The binder covers a mostly helical surface of a Fru-family PTS system IIA component from Clostridiaceae, where nonpolar side chains lie among charged ones and neighbouring loops. The binder is an 89-residue minibinder that presents mainly its third and fourth helices. Every structure and binding effect here is a computed estimate, presumably reasonable but never measured.

Target sequence: MDIKNLININLIKAEIKATRKEEVIKELAELLDQNNKLNSLEVYLHDVFKREEEYTTGIGRGIAIPHGKSEGVKESCIAIGKCNDVEWDSMDGNPVKIVILIAVPLSGAQNEHLMILAKLAELLMDEEFTQNLVNSKNPEDIYRLLTGQEELAS

Starting binder: DEEEERLKRALRRFFKRLLRELGVEVSEEEFDEVMDDEVIEEFARIFEKNGVNFYFDDNGEGFSFIERLMIVFAYDVIDAIRKRKKKKQ

Computed backbone of the complex, before any changes:
């Protein structure tokens, strides 16, 4: 599994207008739907909110990773957005600045969502990566960070 | 290699303890069906690459960043176990 197959530049929002957790999640889920990643926005959102109710996905350092494995998802994908210090009940007590929304279909491998989370955890453990992600100003920079693209020869 | 196998065993113990602390009772079979060798090996590789030692802190000092990630992950493991039980009915 490769993160670059899960995202494209159209799934990145440099500026989320919403200021509440549920609205931020909805805005990113709508982005997935607009890009034909969902069978049902409503079903997917229900599953994401149900997971979020179990325990916060606000892992600290300004990052949240809301997610859902759902019949409402066509294919595995990620949407990312920057937001303005949204309250998430994060484990370190800090507000969220970056939201990584993960969508996984039920039809995939039994452990596909666990593998996606593991790959994201590897990226997020790199403090320089997380700092650069929080400080990014545009979708192109966010995309480059996530995919690990090397600079092509000019 | 021998160090990778040690990390895998430590990871399994850590997750089983975490699930128990979250009030989830699972059999060894149920756990192994979800936390199969592929999942465990991926986390062991990540921990080894980053030089992360398992640390088990139950004195209220709070969780490190990696432990917070593992807590999020543990809730997904619980969900997967519940779904497998439901399908076997």
């Amino acid at each position: 599994m490769d993160i670059k197959n899960l995202i494209n530049i159209n799934l990145i929002k440099a500026e989320i207008k919403a200021t509440r957790k549920e609205e931020v999640i909805k805005e990113l889920a709508e982005l997935l739907d607009q890009n034909n990643k969902l069978n049902s926005l409503e079903v997917y959102l229900h599953d994401v909110f149900k997971r979020e109710e179990e325990y916060t996905t606000g892992i600290g350092r300004g990052i949240a990773i809301p997610h859902g494995k759902s019949e409402g998802v066509k294919e595995s994908c990620i949407a990312i957005g920057k937001c303005n210090d949204v309250e998430w009940d994060s484990m370190d007590g800090n507000p969220v600045k970056i939201v990584i929304l993960i969508a996984v279909p039920l039809s995939g491998a039994q452990n596909e969502h666990l593998m996606i989370l593991a790959k994201l955890a590897e990226l997020l453990m790199d403090e320089e990566f997380t700092q650069n992600l929080v400080n990014s100003k545009n979708p192109e920079d966010i995309y480059r960070l996530l995919t690990g693209q090397e600079e092509l020869a000019s | 290699d021998e160090e990778e196998e040690r990390l895998k065993r430590a990871l399994r113990r850590f997750f089983k303890r975490l699930l128990r602390e979250l009030g989830v009772e699972v059999s060894e079979e149920e756990f192994d069906e979800v936390m199969d060798d592929e999942v465990i090996e991926e986390f062991a590789r990540i921990f080894e690459k980053n030089g992360v030692n398992f640390y088990f802190d139950d004195n209220g000092e709070g969780f490190s960043f990696i432990e917070r990630l593992m807590i999020v992950f543990a809730y997904d493991v619980i969900d997967a176990i519940r779904k497998r039980k439901k399908k076997k009915q």

Each candidate makes substitutions in the template, the best binder so far, and is compared with it.

Is L69W/R84A predicted to strengthen or weaken the complex? Neither, so the template stays. In the fourth helix, binder L69 touches target I59, A121 and M125, and tryptophan also reaches target I65, L117, L120 and L124. Position 84 only grazes target Q110 either way. Binder V72 loses its backbone hydrogen bond to target R51, which may offset the wider packing.

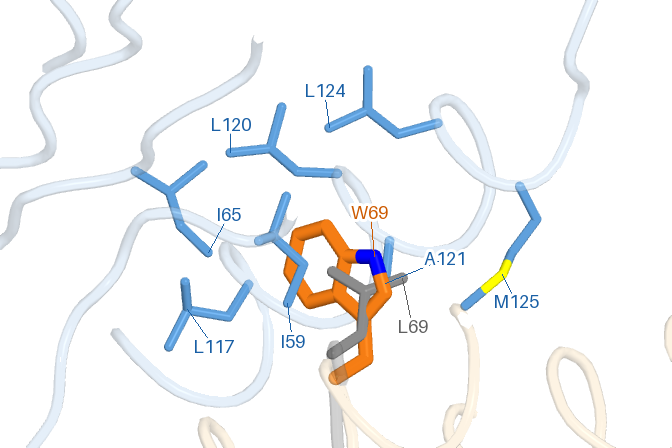
L69W beside target I59, L117, L120 and L124, with the old side chain gray, the new one orange and target residues blue. Dashes in these pictures mark polar contacts in a single prediction; the text counts only contacts that most of the models share.

Is S64V/F65Y expected to be harmful or helpful to the complex? Harmful. Binder S64, in a loop, has no lasting target contact, while F65 rests against target I59, R61, L124 and M125. The candidate cannot be placed reliably on the target, leaving the cause unclear.

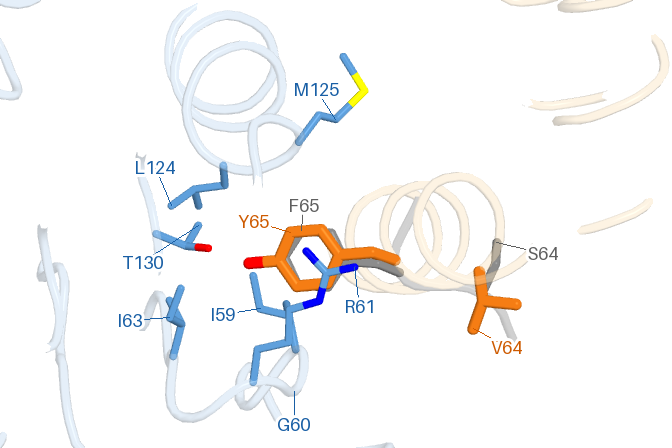
S64V/F65Y near target I59, R61, L124 and M125.

Which word fits the predicted binding of R68L/Y75E, stronger or weaker? Weaker, by a wide margin. Binder R68 hydrogen-bonds to the backbone of target I59 and touches target M91, while binder Y75 lies against target E54 and Y55. The new arrangement is uncertain, but leucine cannot make that bond, and glutamate could repel target E54.

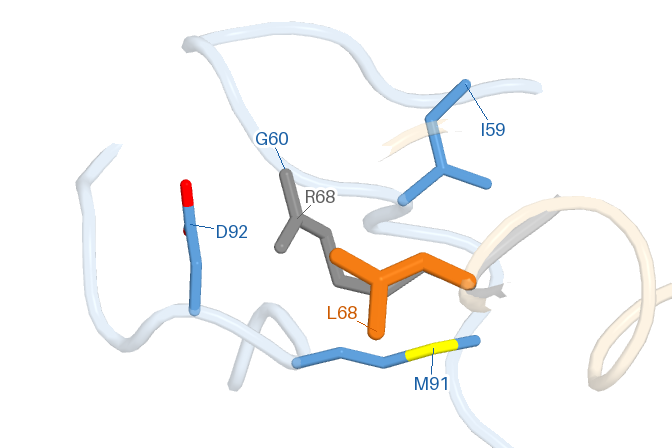
R68L near target I59, G60, M91 and D92.

How does E38A/V72L affect the computed favourability of binding? It goes down. Binder E38 leans on target M115, and binder V72 fits against target T57 and I65. Alanine may give up packing or leucine may crowd its site, though the model finds no dependable placement to show either.

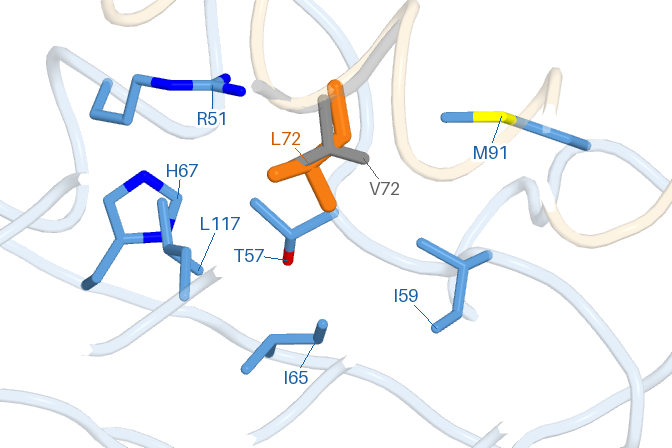
V72L among target R51, T57, I65 and H67.

For predicted binding, is Y75K/R84K an upgrade or a downgrade? A downgrade, with an unresolved binding geometry. Binder R84 only brushes target Q110, so losing the Y75 ring against target E54 and Y55 seems the likelier cause, even though lysine could complement E54's charge.

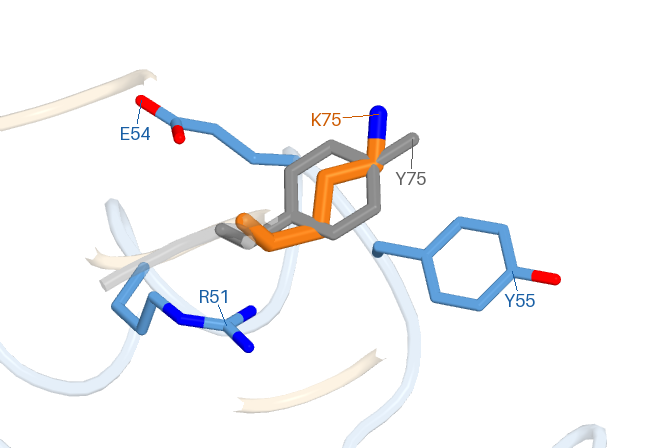
Y75K near target R51, E54 and Y55.

Does K49R help or hurt modelled binding? Neither. Both side chains form a salt bridge from the third helix to target E122, so either positive group seems adequate. A new backbone hydrogen bond between binder E33 and target Q110 brings no clear benefit, and the starting binder remains the template.

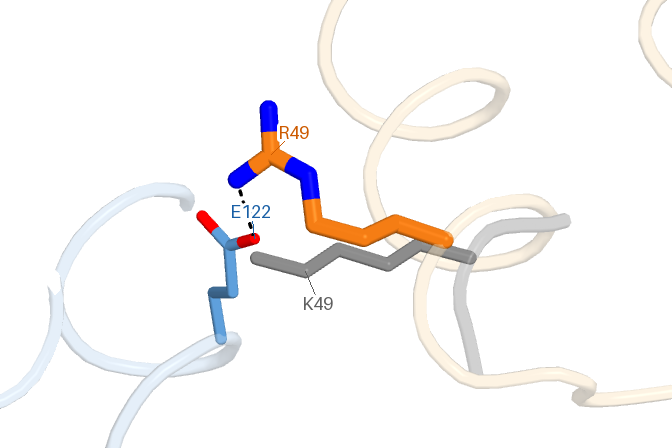
K49R beside target E122.

Should F65S/Y75P strengthen or weaken the modelled complex? It weakens it greatly, and no trustworthy placement emerges. The binder loses the ring against target I59, R61, L124 and M125 along with the one against target E54 and Y55. Proline may also disrupt the fourth helix.

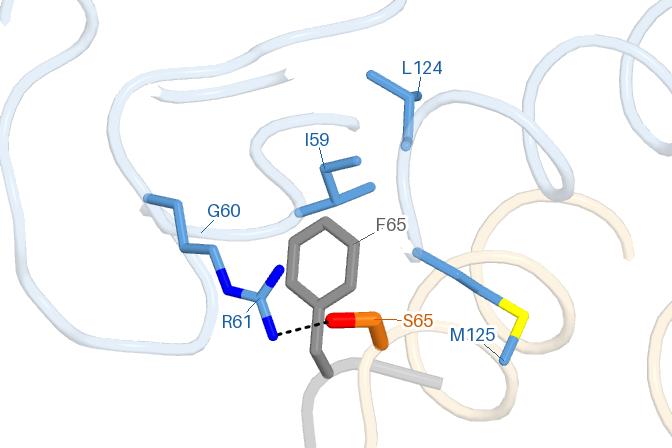
F65S near target I59, R61, L124 and M125.

Is V39I predicted to be harmful or helpful? Very helpful, and this candidate becomes the template. In the third helix, valine touches target N111 and M115, whereas isoleucine meets target L114. Binder I46 shifts from target A118 to A121, and binder D76 leaves target H113. One extra carbon apparently finds a better hydrophobic partner and reseats the helix.

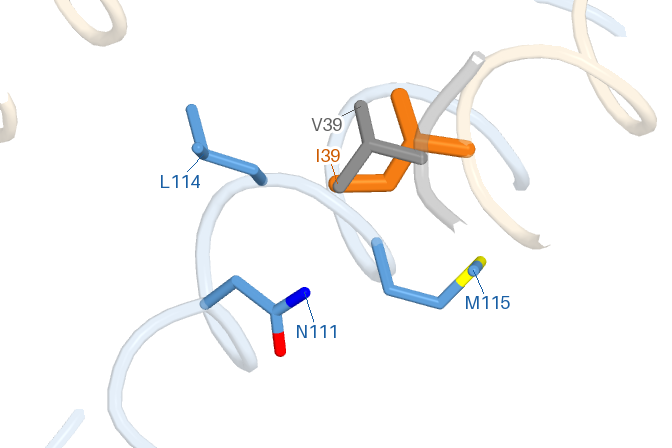
V39I beside target N111, L114 and M115.

Is the expected binding of L69W/K85R stronger or weaker? Stronger, so both substitutions join the template. Tryptophan again extends leucine's reach to target I65, L117, L120 and L124, and binder I46 gains target M125. Position 85 makes no stable contact either way, so filling the hydrophobic patch is the plausible explanation. Unlike L69W/R84A, this candidate has I39, keeps R84 and loses no V72 hydrogen bond, any of which could matter.

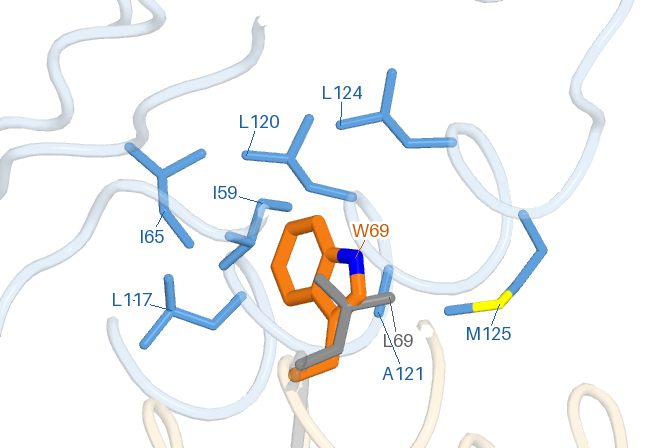
L69W among target I59, I65, L117, L120, A121, L124 and M125.

What does I71K do to the computed favourability of binding? It goes down sharply. Both side chains lie against target Y55 and M91, and binder I39 even gains target M115, so lost contacts are no explanation. A charge between aromatic and methionine side chains probably sheds water without finding a partner.

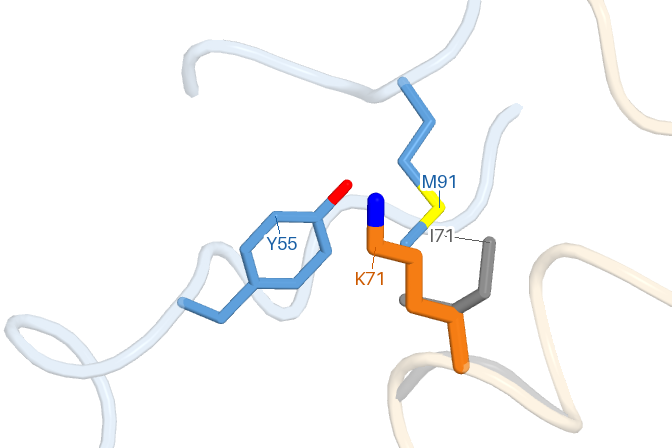
I71K beside target Y55 and M91.

Is D79R/A80D a predicted upgrade or downgrade? A sideways move, and neither substitution is kept. The old residues, in the fourth helix, make no lasting target contact. Binder R79 forms a salt bridge with target E54 but approaches the positive target R51, while binder D80 hydrogen-bonds to target H113. Repulsion and the cost of displacing water may cancel these gains.

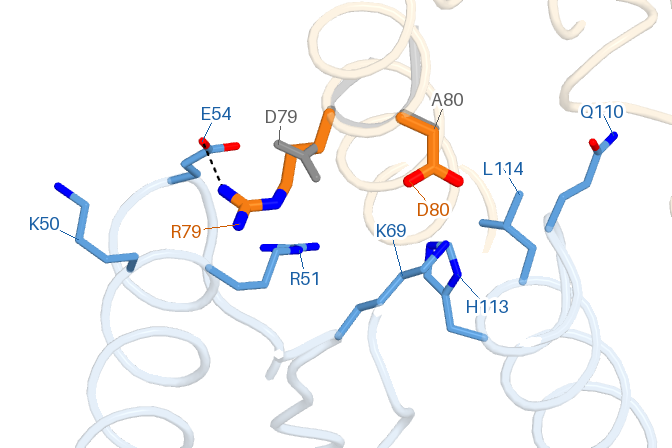
D79R/A80D near target R51, E54 and H113.

Is I39R/R84Y expected to help or hurt binding? It hurts badly. In the template, binder I39 sits against target L114 and binder R84 now hydrogen-bonds to target Q110. The candidate's position is too uncertain to read, but a charge at that hydrophobic contact is a likely liability, and the hydrogen bond may go too.

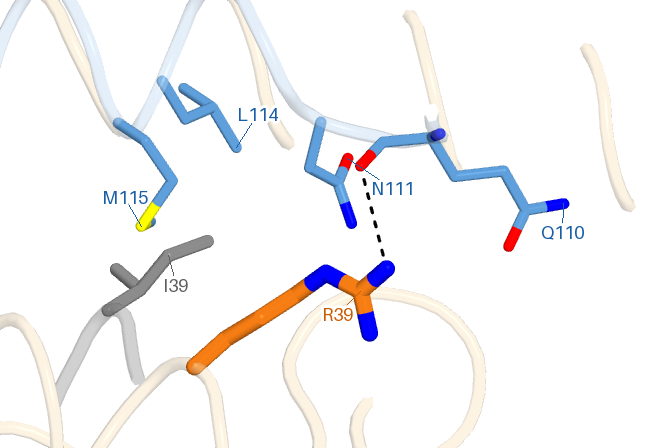
I39R near target Q110, N111, L114 and M115.

Does E42V/D79R strengthen or weaken the predicted complex? It strengthens it, and both substitutions enter the template. Binder E42 forms a salt bridge with target K119 but sits near the like-charged target E122. Valine gives up both charge interactions and nestles against target A118, K119 and E122. Binder R79 again pairs with target E54 near R51, while binder R82 regains E54 and I39 picks up target M115. Relief of repulsion may contribute, but neither substitution is tested alone.

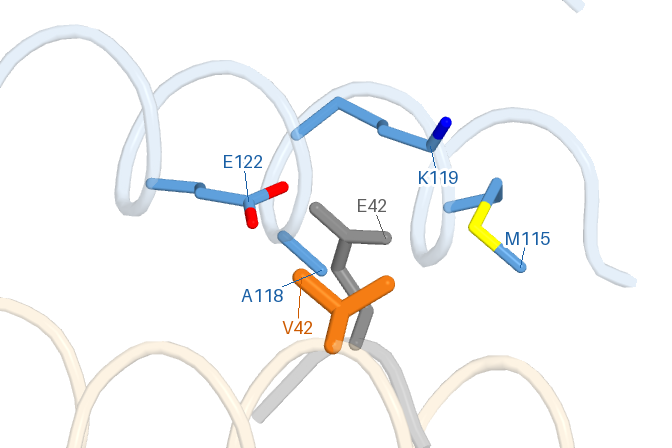
E42V beside target M115, A118, K119 and E122.

In the model, is R68E/Y75L harmful or helpful to the complex? Very harmful. Binder E68 trades arginine's hydrogen bond to the target I59 backbone for bonds to the backbones of target G60 and D92, but approaches D92's negative charge. Binder L75 keeps target Y55 and loses E54. Binder F65 also slips off target I59 and R61, and I66 off target M125, suggesting that this end of the helix is dislodged.

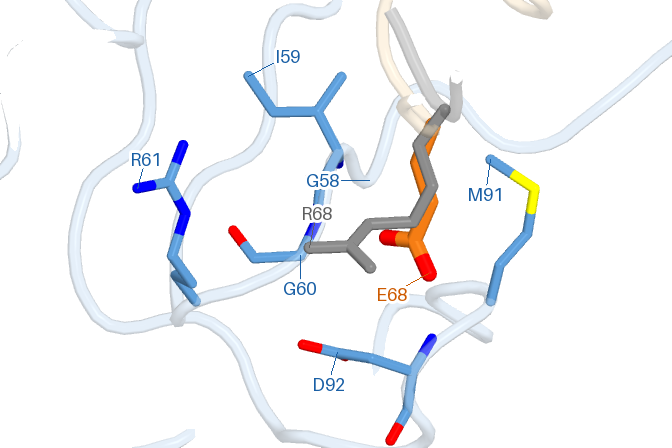
R68E near target I59, G60, M91 and D92.

Is F65Y/F73V predicted to bind more strongly or more weakly? About equally, so the template stands. Binder Y65 keeps phenylalanine's contacts and adds a hydrogen bond to the target L124 backbone. Shrinking binder F73 retains target L117 but gives up L114 and A118, so gain and loss may balance. Tyrosine appears tolerable here, hinting that S64V or the older template explains the S64V/F65Y result.

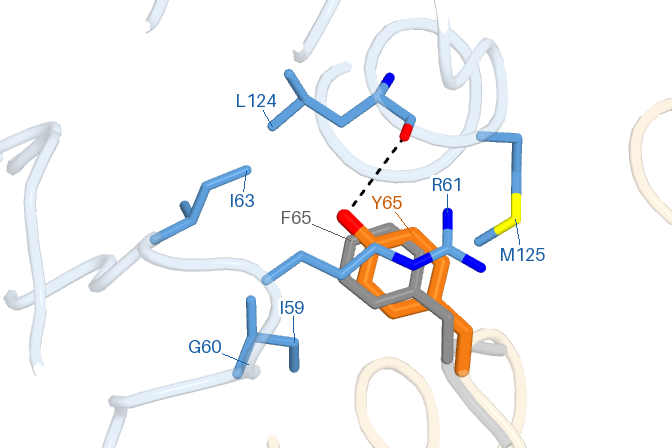
F65Y beside target I59, R61, L124 and M125.

How is the modelled favourability of binding affected by I39F/I46V? It falls steeply. Binder F39 keeps target L114 and M115 and adds A118, but binder V46 loses target A121 and M125, retaining only E122. Binder V42 also leaves target E122. An oversized ring, an undersized valine or both may unsettle the third helix.

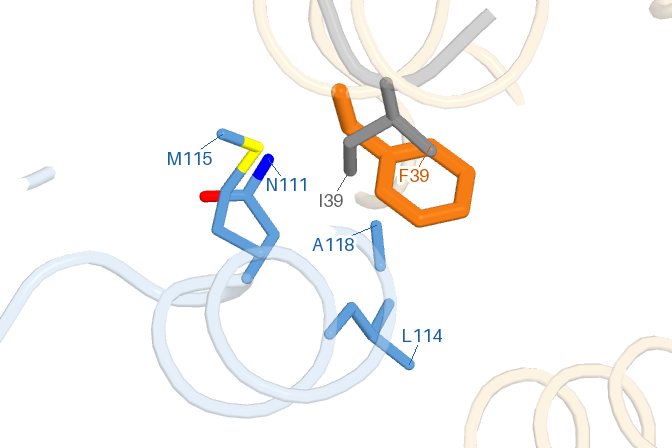
I39F near target N111, L114, M115 and A118.

The best design carries V39I, E42V, L69W, D79R and K85R. It is predicted to bind far better than the start, with a confidently modelled interface.

Final binder: DEEEERLKRALRRFFKRLLRELGVEVSEEEFDEVMDDEIIEVFARIFEKNGVNFYFDDNGEGFSFIERWMIVFAYDVIRAIRKRRKKKQ

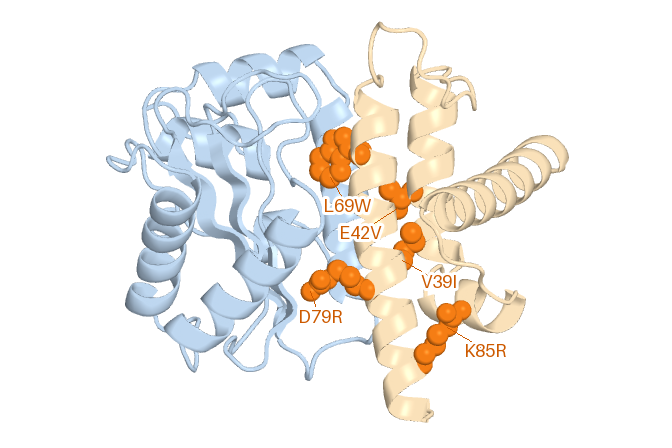
The final complex, with the target pale blue, the binder pale orange and side chains that differ from the start as orange spheres.

The predictions favour a hydrophobic centre against the target helix running from L114 to M125. The clearest preference is isoleucine at binder position 39, facing target L114. The best design adds V42, I46 and W69 along this surface, while binder position 65 appears to accept either phenylalanine or tyrosine.

Toward the target's loops, the predictions favour keeping binder R68 for the I59 backbone, V72 for its close fit, I71 against target Y55 and M91, and Y75 against target E54 and Y55. Binder D76 pairs with target R51 and H67, and R79 and R82 with target E54, although extra polar bonds do not reliably improve predicted binding.

The clearest thing to avoid is lysine at binder position 71. Paired substitutions also caution against arginine or phenylalanine at 39, shrinking 46, serine at 65, enlarging 72, and replacing R68 or Y75.